The target is the plasmid replication, integration and excision activator from Mycobacteriales, or possibly one domain of it.

Target sequence: MVTGAMLAEAATVADGKLYVLGGVLTDFWQPPGGYLIETLLIVLIQAEEGDLHNPQFVEVSITTPDGKSGSSRLPVPEVATAGTRAGFFFHKIGFEAKVPGQYVIVVESVSLPIEVHAPQFG

Starting nanobody binder, numbered sequentially along the chain: QVQLQESGGGLVQAGGSLRLSCAASGRNLSTLNMGWFRQAPGTEREFVAAISWSGDTTYYADSVKGRFTISIDKAKNTVYLQMNSLKPEDTAVYYCAAYTRSGFKEPKFYWGQGTQVTVSS

Predicted starting complex, target first:
Amino acid sequence: MVTGAMLAEAATVADGKLYVLGGVLTDFWQPPGGYLIETLLIVLIQAEEGDLHNPQFVEVSITTPDGKSGSSRLPVPEVATAGTRAGFFFHKIGFEAKVPGQYVIVVESVSLPIEVHAPQFG
Amino acid sequence: QVQLQESGGGLVQAGGSLRLSCAASGRNLSTLNMGWFRQAPGTEREFVAAISWSGDTTYYADSVKGRFTISIDKAKNTVYLQMNSLKPEDTAVYYCAAYTRSGFKEPKFYWGQGTQVTVSS
Repeated sequence: MVTGAMLAEAATVADGKLYVLGGVLTDFWQPPGGYLIETLLIVLIQAEEGDLHNPQFVEVSITTPDGKSGSSRLPVPEVATAGTRAGFFFHKIGFEAKVPGQYVIVVESVSLPIEVHAPQFG
Repeated sequence: QVQLQESGGGLVQAGGSLRLSCAASGRNLSTLNMGWFRQAPGTEREFVAAISWSGDTTYYADSVKGRFTISIDKAKNTVYLQMNSLKPEDTAVYYCAAYTRSGFKEPKFYWGQGTQVTVSS
């Protein structure tokens, strides 16, 4: 079960612990001439007890300011549900942000509203 | 930090061609995107073209696609803008820029001095 999610610049694992650099992100800037924004998605999960089937994927969707939506599935590494450490994983995600404004990223039941800004040139 | 020197501007007839050059110097150039922007009097500066330092990725404004080509010579730390099929509406001061590649922060820009391009009808 997804219990939390956040966006960050970077993360690493040491001693079974999650180390996060540059989180929590809520603001992004359209790159000049391109619209691809890439960020790190960190997902917190709680594995179910016993012989329960662990999820192999989590669903991620993005809604644009003009109401368009897209979704994809992210693989869940086995270590994230094995119980040998805290339940988390992270993936780099990307989305095309042609329109500035509020985007909403949804990871299963968790909503992450973000603001995408148009860059200013001089 | 980063210094940019433009050259190659001038007066050209509509339908003509011009090549702009931008010599870059400074530290950590490979971490930046390079680009060309332009500004006509009484307007906001607008994006024209950009290239990653590696040369692998290029971007163009819709108004210049198919007519302008950006390229980079990493050995000379120089970025070029080949402008073909020029139109009077391409008349502007053209600025070379170097800027940070992170989408997590407002981009930091380093600007050249600008070079005038005038397209007569």

All structures and effects reported here come from computational prediction, not from measurement.

## Round 1

The binder mutations are Y to F at position 59 in CDR2 and, in CDR3, Y to F at position 99, F to H at position 104 and F to I at position 109. On the target, Y59 touches G33 and G34, Y99 touches P32, F104 touches E9, L25, F28 and T39, and F109 touches P32 and F121.

The predicted affinity comes out far behind the starting design, which remains the baseline. No reliable pose emerges. Altering both phenylalanines may sacrifice hydrophobic contact, but the four mutations cannot be separated.

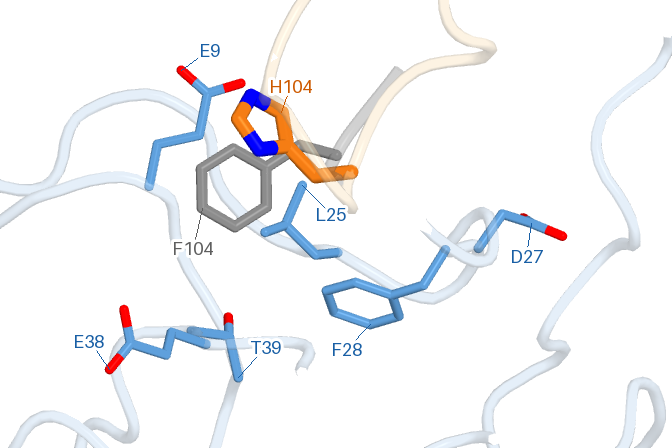
F to H at position 104 near target E9, L25, F28 and T39, with the old side chain gray, the new one orange and target residues blue. Dashes in these pictures mark polar contacts in a single prediction; the discussion ignores those that don't recur across predictions.

## Round 2

CDR3 changes from G to V at position 103 and K to S at position 105. G103 forms a backbone-to-backbone hydrogen bond with target W29, which K105 only grazes.

Predicted binding improves, and both mutations enter the baseline. V103 keeps the hydrogen bond and adds packing against target P31 and I37, while S105 remains peripheral. Valine plausibly covers nonpolar surface that glycine leaves exposed, although neither mutation is tested alone.

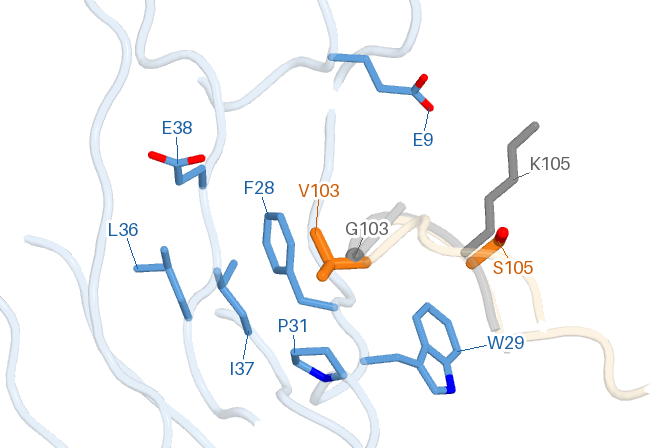
G to V at position 103 and K to S at position 105, with target W29, P31 and I37.

## Round 3

The mutations are Y to F at position 59 and P to L at position 107, in CDR3. Y59 rests against target G33, and P107 against target W29.

With these in the binder, modelled affinity falls, and neither is kept. F59 still meets G33, but L107 leaves W29 for target P32. Proline rings often pack well on tryptophan, so losing that pairing may contribute.

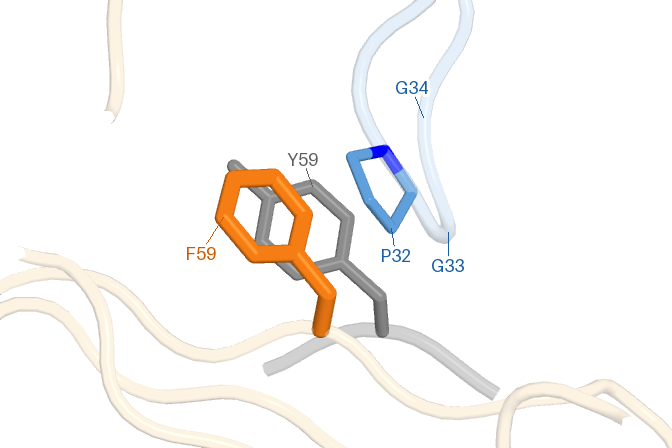
Y to F at position 59, with target P32, G33 and G34.

## Round 4

This round introduces P to F at position 107 and F to V at position 109. P107 contacts target W29, and F109 contacts target P32 and F121.

The complex is predicted to be much more loosely bound, so the baseline stands. The model cannot place the binder with confidence. Removing proline may relax CDR3, and valine may be too short to bridge two target loop residues.

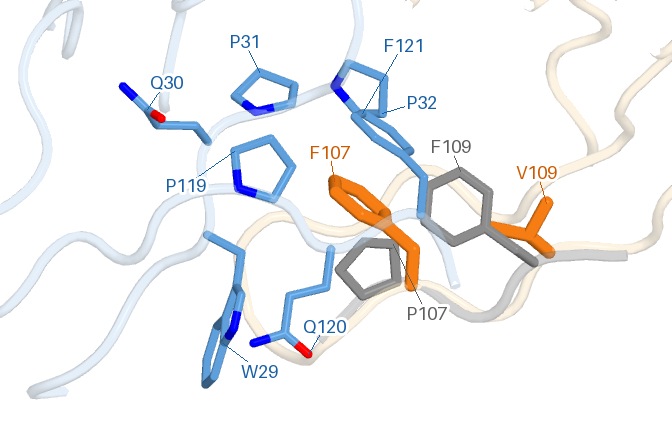
P to F at position 107 and F to V at position 109, with target W29, P32 and F121.

## Round 5

CDR3 changes from S to W at position 105 and E to N at position 106. S105 brushes target W29, while E106 lies against it.

Computed affinity trails the baseline, and the pair is dropped. W105 only skims target E9 and W29. N106 retains W29 and adds packing and a hydrogen bond to the backbone of target Q120, while binder P107 gains target P32 and P119. However, framework R45 and F47 lose target F121, and framework W111 loses target G122. These losses around the target's C-terminal tail may outweigh the gains.

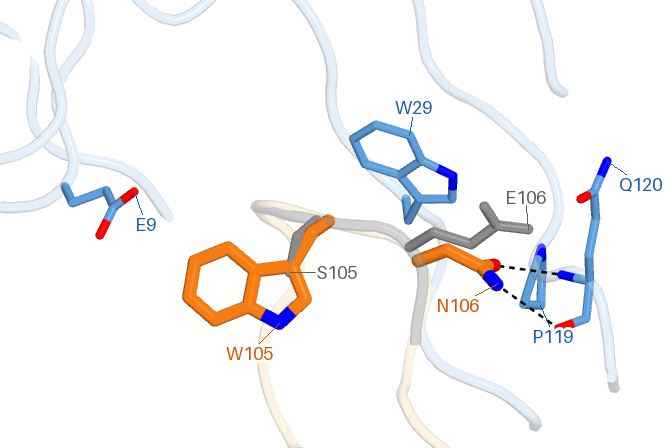
S to W at position 105 and E to N at position 106, with target E9, W29, P119 and Q120.

## Round 6

The mutations are Y to I at position 59 and V to A at position 103. Y59 touches target G33, and V103 bonds to the target W29 backbone while packing against P31 and I37.

Predicted binding weakens, leaving the baseline unchanged. I59 keeps its contact and A103 keeps the hydrogen bond, but the packing on P31 and I37 disappears. A single methyl group is probably too small to cover this patch.

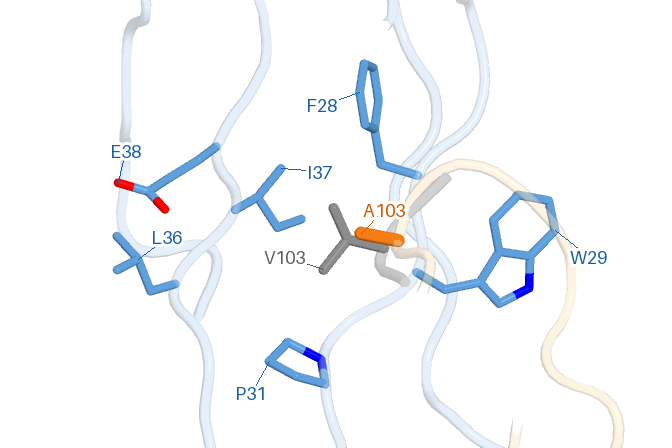
V to A at position 103, with target W29, P31 and I37.

## Round 7

The binder receives V to L at position 103 and P to I at position 107. Both original residues engage target W29, and V103 also reaches target P31 and I37.

Modelled affinity falls sharply, and both mutations are discarded. L103 and I107 retain the same partners, including the backbone hydrogen bond, so the contacts do not explain the loss. Side-chain shape or proline's constraint on the loop may matter.

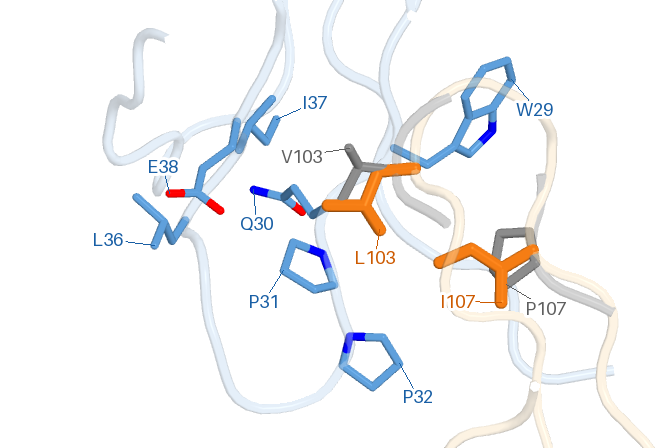
V to L at position 103 and P to I at position 107, with target W29, P31 and I37.

## Round 8

The mutations are Y to W at position 99, V to T at position 103, F to Y at position 104 and S to K at position 105. On the target, Y99 meets P32, V103 meets W29, P31 and I37, F104 meets E9, L25, F28 and T39, and S105 grazes W29.

The modelled complex seems more loosely bound, and the baseline holds. W99, T103 and K105 keep those partners, but Y104 loses T39. In the framework, F37 gains target P32 and F47 loses target F121. The hydroxyls added at 103 and 104 may suit their partly nonpolar surroundings poorly.

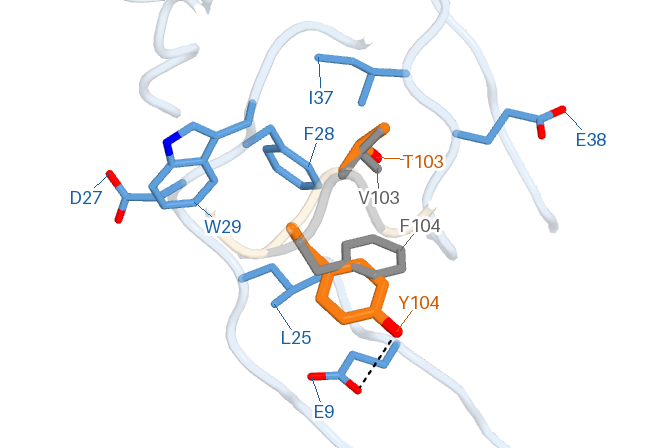
V to T at position 103 and F to Y at position 104, with target E9, L25, F28, W29 and I37.

## Round 9

This variant carries Y to W at position 99, V to I at position 103, F to Y at position 104 and S to E at position 105. The original residues contact, respectively, target P32, the W29/P31/I37 patch, the E9/L25/F28/T39 patch and, faintly, W29.

Its predicted affinity comes out behind the baseline, and nothing is carried forward. I103 keeps the hydrogen bond and I37 but trades P31 for target F28, while Y104 again loses T39. Binder P107 gains target P119, F47 loses target F121, and W111 loses target G122. The losses shared with round 8 suggest that W99, Y104 or both shift the fit.

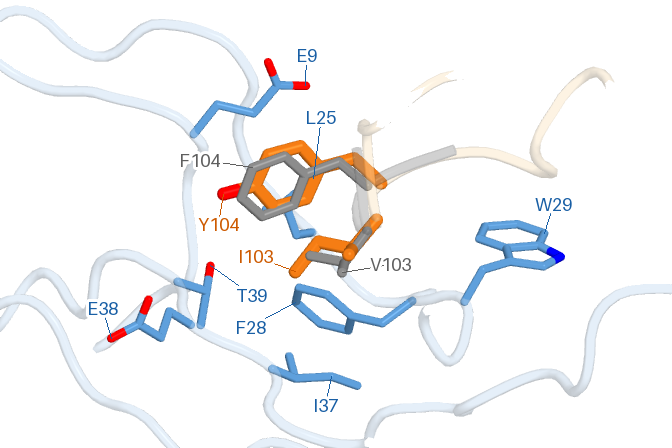
V to I at position 103 and F to Y at position 104, with target L25, F28, I37 and T39.

## Round 10

The mutations are V to T at position 103 and S to K at position 105. V103 engages target W29, P31 and I37, while S105 has only marginal contact with W29.

Computed binding is weaker, so neither is retained. T103 preserves the contacts and K105 skims target E9 and W29, but binder Y59 loses target G33 and F104 loses target T39. Threonine resembles valine in shape, so its polarity may be a cost, though the lysine could also contribute.

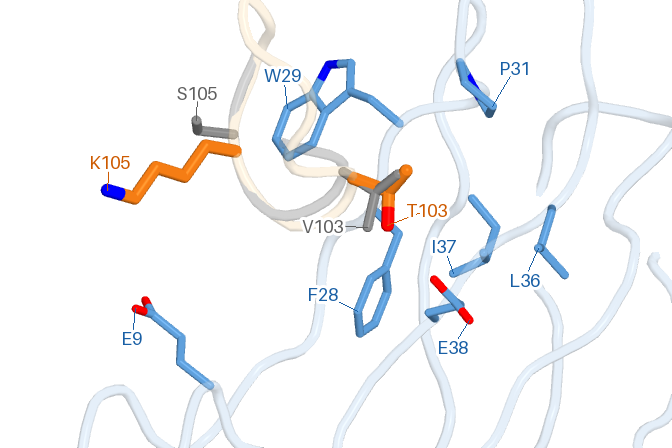
V to T at position 103 and S to K at position 105, with target E9, W29, P31 and I37.

## Round 11

CDR3 takes Y to D at position 99, V to L at position 103, F to D at position 104 and E to L at position 106. On the target, Y99 contacts P32, V103 contacts P31 and I37, F104 contacts E9, L25, F28 and T39, and both V103 and E106 engage W29.

Predicted affinity drops steeply, and the baseline stays. No dependable binding geometry is found. Aspartate likely replaces aromatic packing poorly, and at 104 it could repel target E9.

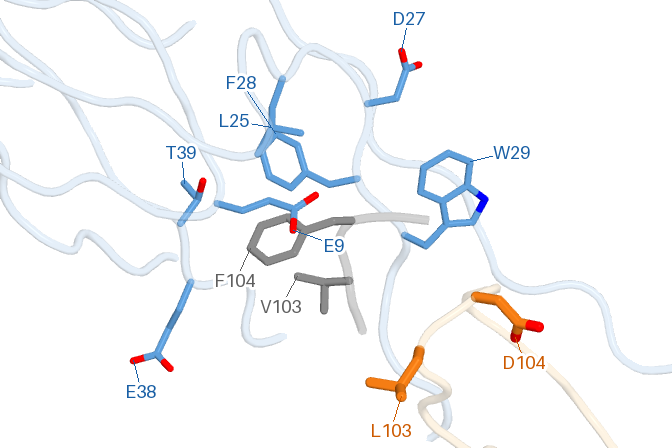
V to L at position 103 and F to D at position 104, laid onto the baseline pose near target E9, L25, F28 and W29.

## Round 12

The mutations are Y to H at position 59, Y to H at position 99, P to I at position 107 and F to N at position 109. The originals touch target G33, P32, W29 and the P32/F121 pair, respectively.

The complex is expected to be far more loosely bound, and the variant is set aside. Its pose is uncertain. More polar residues around target P32 and the missing binder proline are both plausible causes.

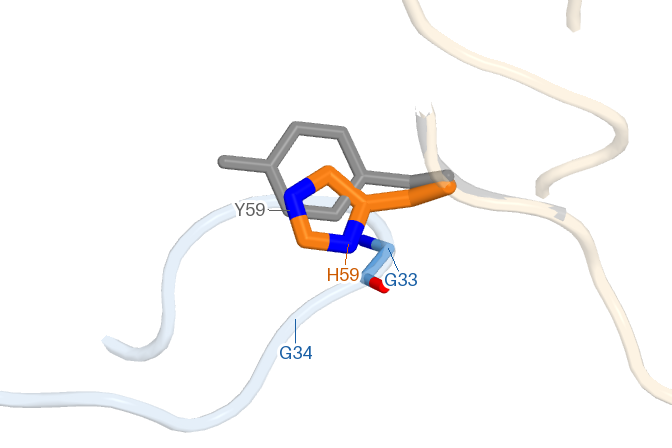
Y to H at position 59, laid onto the baseline pose beside target G33 and G34.

## Round 13

The binder changes from Y to E at position 99, F to N at position 104, S to Q at position 105 and P to G at position 107. Y99 contacts target P32, and F104 contacts target E9, L25, F28 and T39. P107 rests on target W29, which S105 brushes.

Modelled affinity lags far behind the baseline, which is retained. Again no credible pose results. Two aromatic rings are gone, and glycine probably makes CDR3 more flexible.

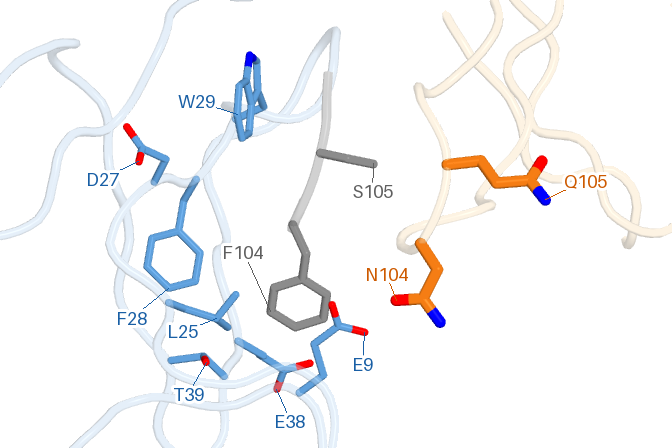
F to N at position 104 and S to Q at position 105, laid onto the baseline pose near target L25, F28 and W29.

## Round 14

The mutations are Y to H at position 59 and E to A at position 106. Y59 lies against target G33, and E106 against target W29.

Predicted binding is essentially unchanged, and the baseline is kept. H59 and A106 maintain both contacts, and framework F37 gains target P32. Unless the two effects cancel, neither the tyrosine nor the glutamate's charge appears essential.

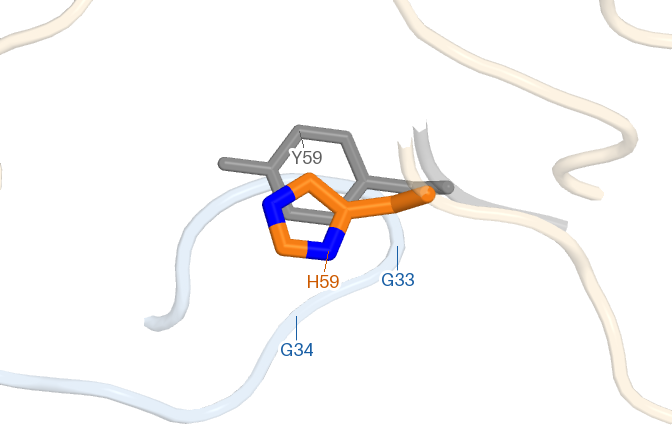
Y to H at position 59, with target G33 and G34.

## Round 15

CDR1 receives N to S at position 28, L to Y at position 32 and N to D at position 33, while CDR3 receives S to N at position 105. None of these CDR1 residues consistently contacts the target, and S105 only grazes target W29.

Modelled affinity rises, and all four join the baseline. The new residues remain just as peripheral. However, the unmutated binder R101 now packs against target P31 and hydrogen-bonds to the target P32 backbone, while Y59 loses target G33. The mutations may act indirectly by repositioning CDR3, but none can be credited individually.

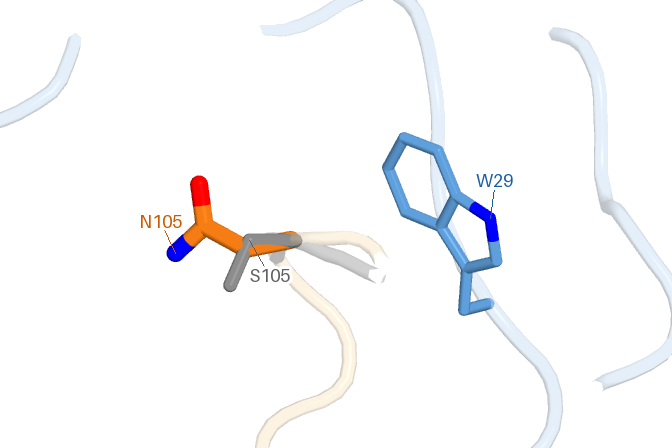
S to N at position 105, with target W29.

## Round 16

The mutations are F to N at position 104 and N to P at position 105. F104 sits against target E9, L25, F28 and T39, and N105 lightly touches target W29.

The predicted complex is much more loosely bound, so neither is adopted. N104 gives up all four partners for packing on W29 and a hydrogen bond to the target D27 backbone. P105 stays marginal, and binder V103 gains target F28. The new bond probably cannot replace a well-packed ring, and proline may also distort the loop.

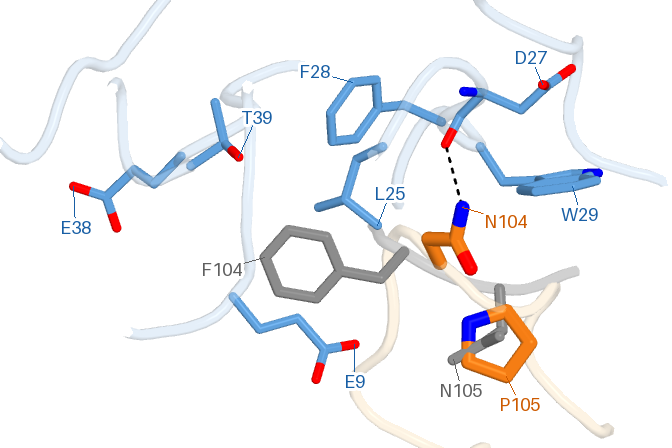
F to N at position 104 and N to P at position 105, with target L25, D27, F28, W29 and T39.

## Final design and preferred chemistry

The best design comes from round 15: QVQLQESGGGLVQAGGSLRLSCAASGRSLSTYDMGWFRQAPGTEREFVAAISWSGDTTYYADSVKGRFTISIDKAKNTVYLQMNSLKPEDTAVYYCAAYTRSVFNEPKFYWGQGTQVTVSS

It differs from the start by N to S at position 28, L to Y at position 32, N to D at position 33, G to V at position 103 and K to N at position 105. Its modelled interface is confident, and its predicted binding is far stronger than the starting design's.

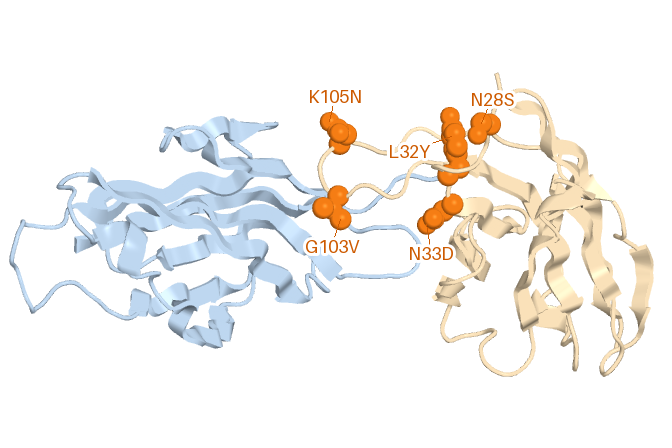
The final complex, with the target pale blue, the binder pale orange and the side chains that differ from the start as orange spheres.

The predictions favor a largely hydrophobic interface led by CDR3. Position 103 suits a compact, branched, nonpolar valine, which covers target P31 and I37 while its backbone bonds to the W29 strand. Position 104 suits phenylalanine against target E9, L25, F28 and T39, and position 107 suits proline against target W29.

Binder Y99 and F109 supply aromatic rings around target P32, where R101 adds a hydrogen bond to the backbone. F109 and framework F37, R45, F47 and W111 surround target F121. Positions 59 and 106 appear more tolerant, and residues outside the interface, as in CDR1, may help indirectly.

The predictions argue against polar or charged replacements for the CDR3 aromatics, against removing P107, and against gaining a hydrogen bond at the expense of packing. Because every round combines mutations, these preferences for individual positions remain inferences.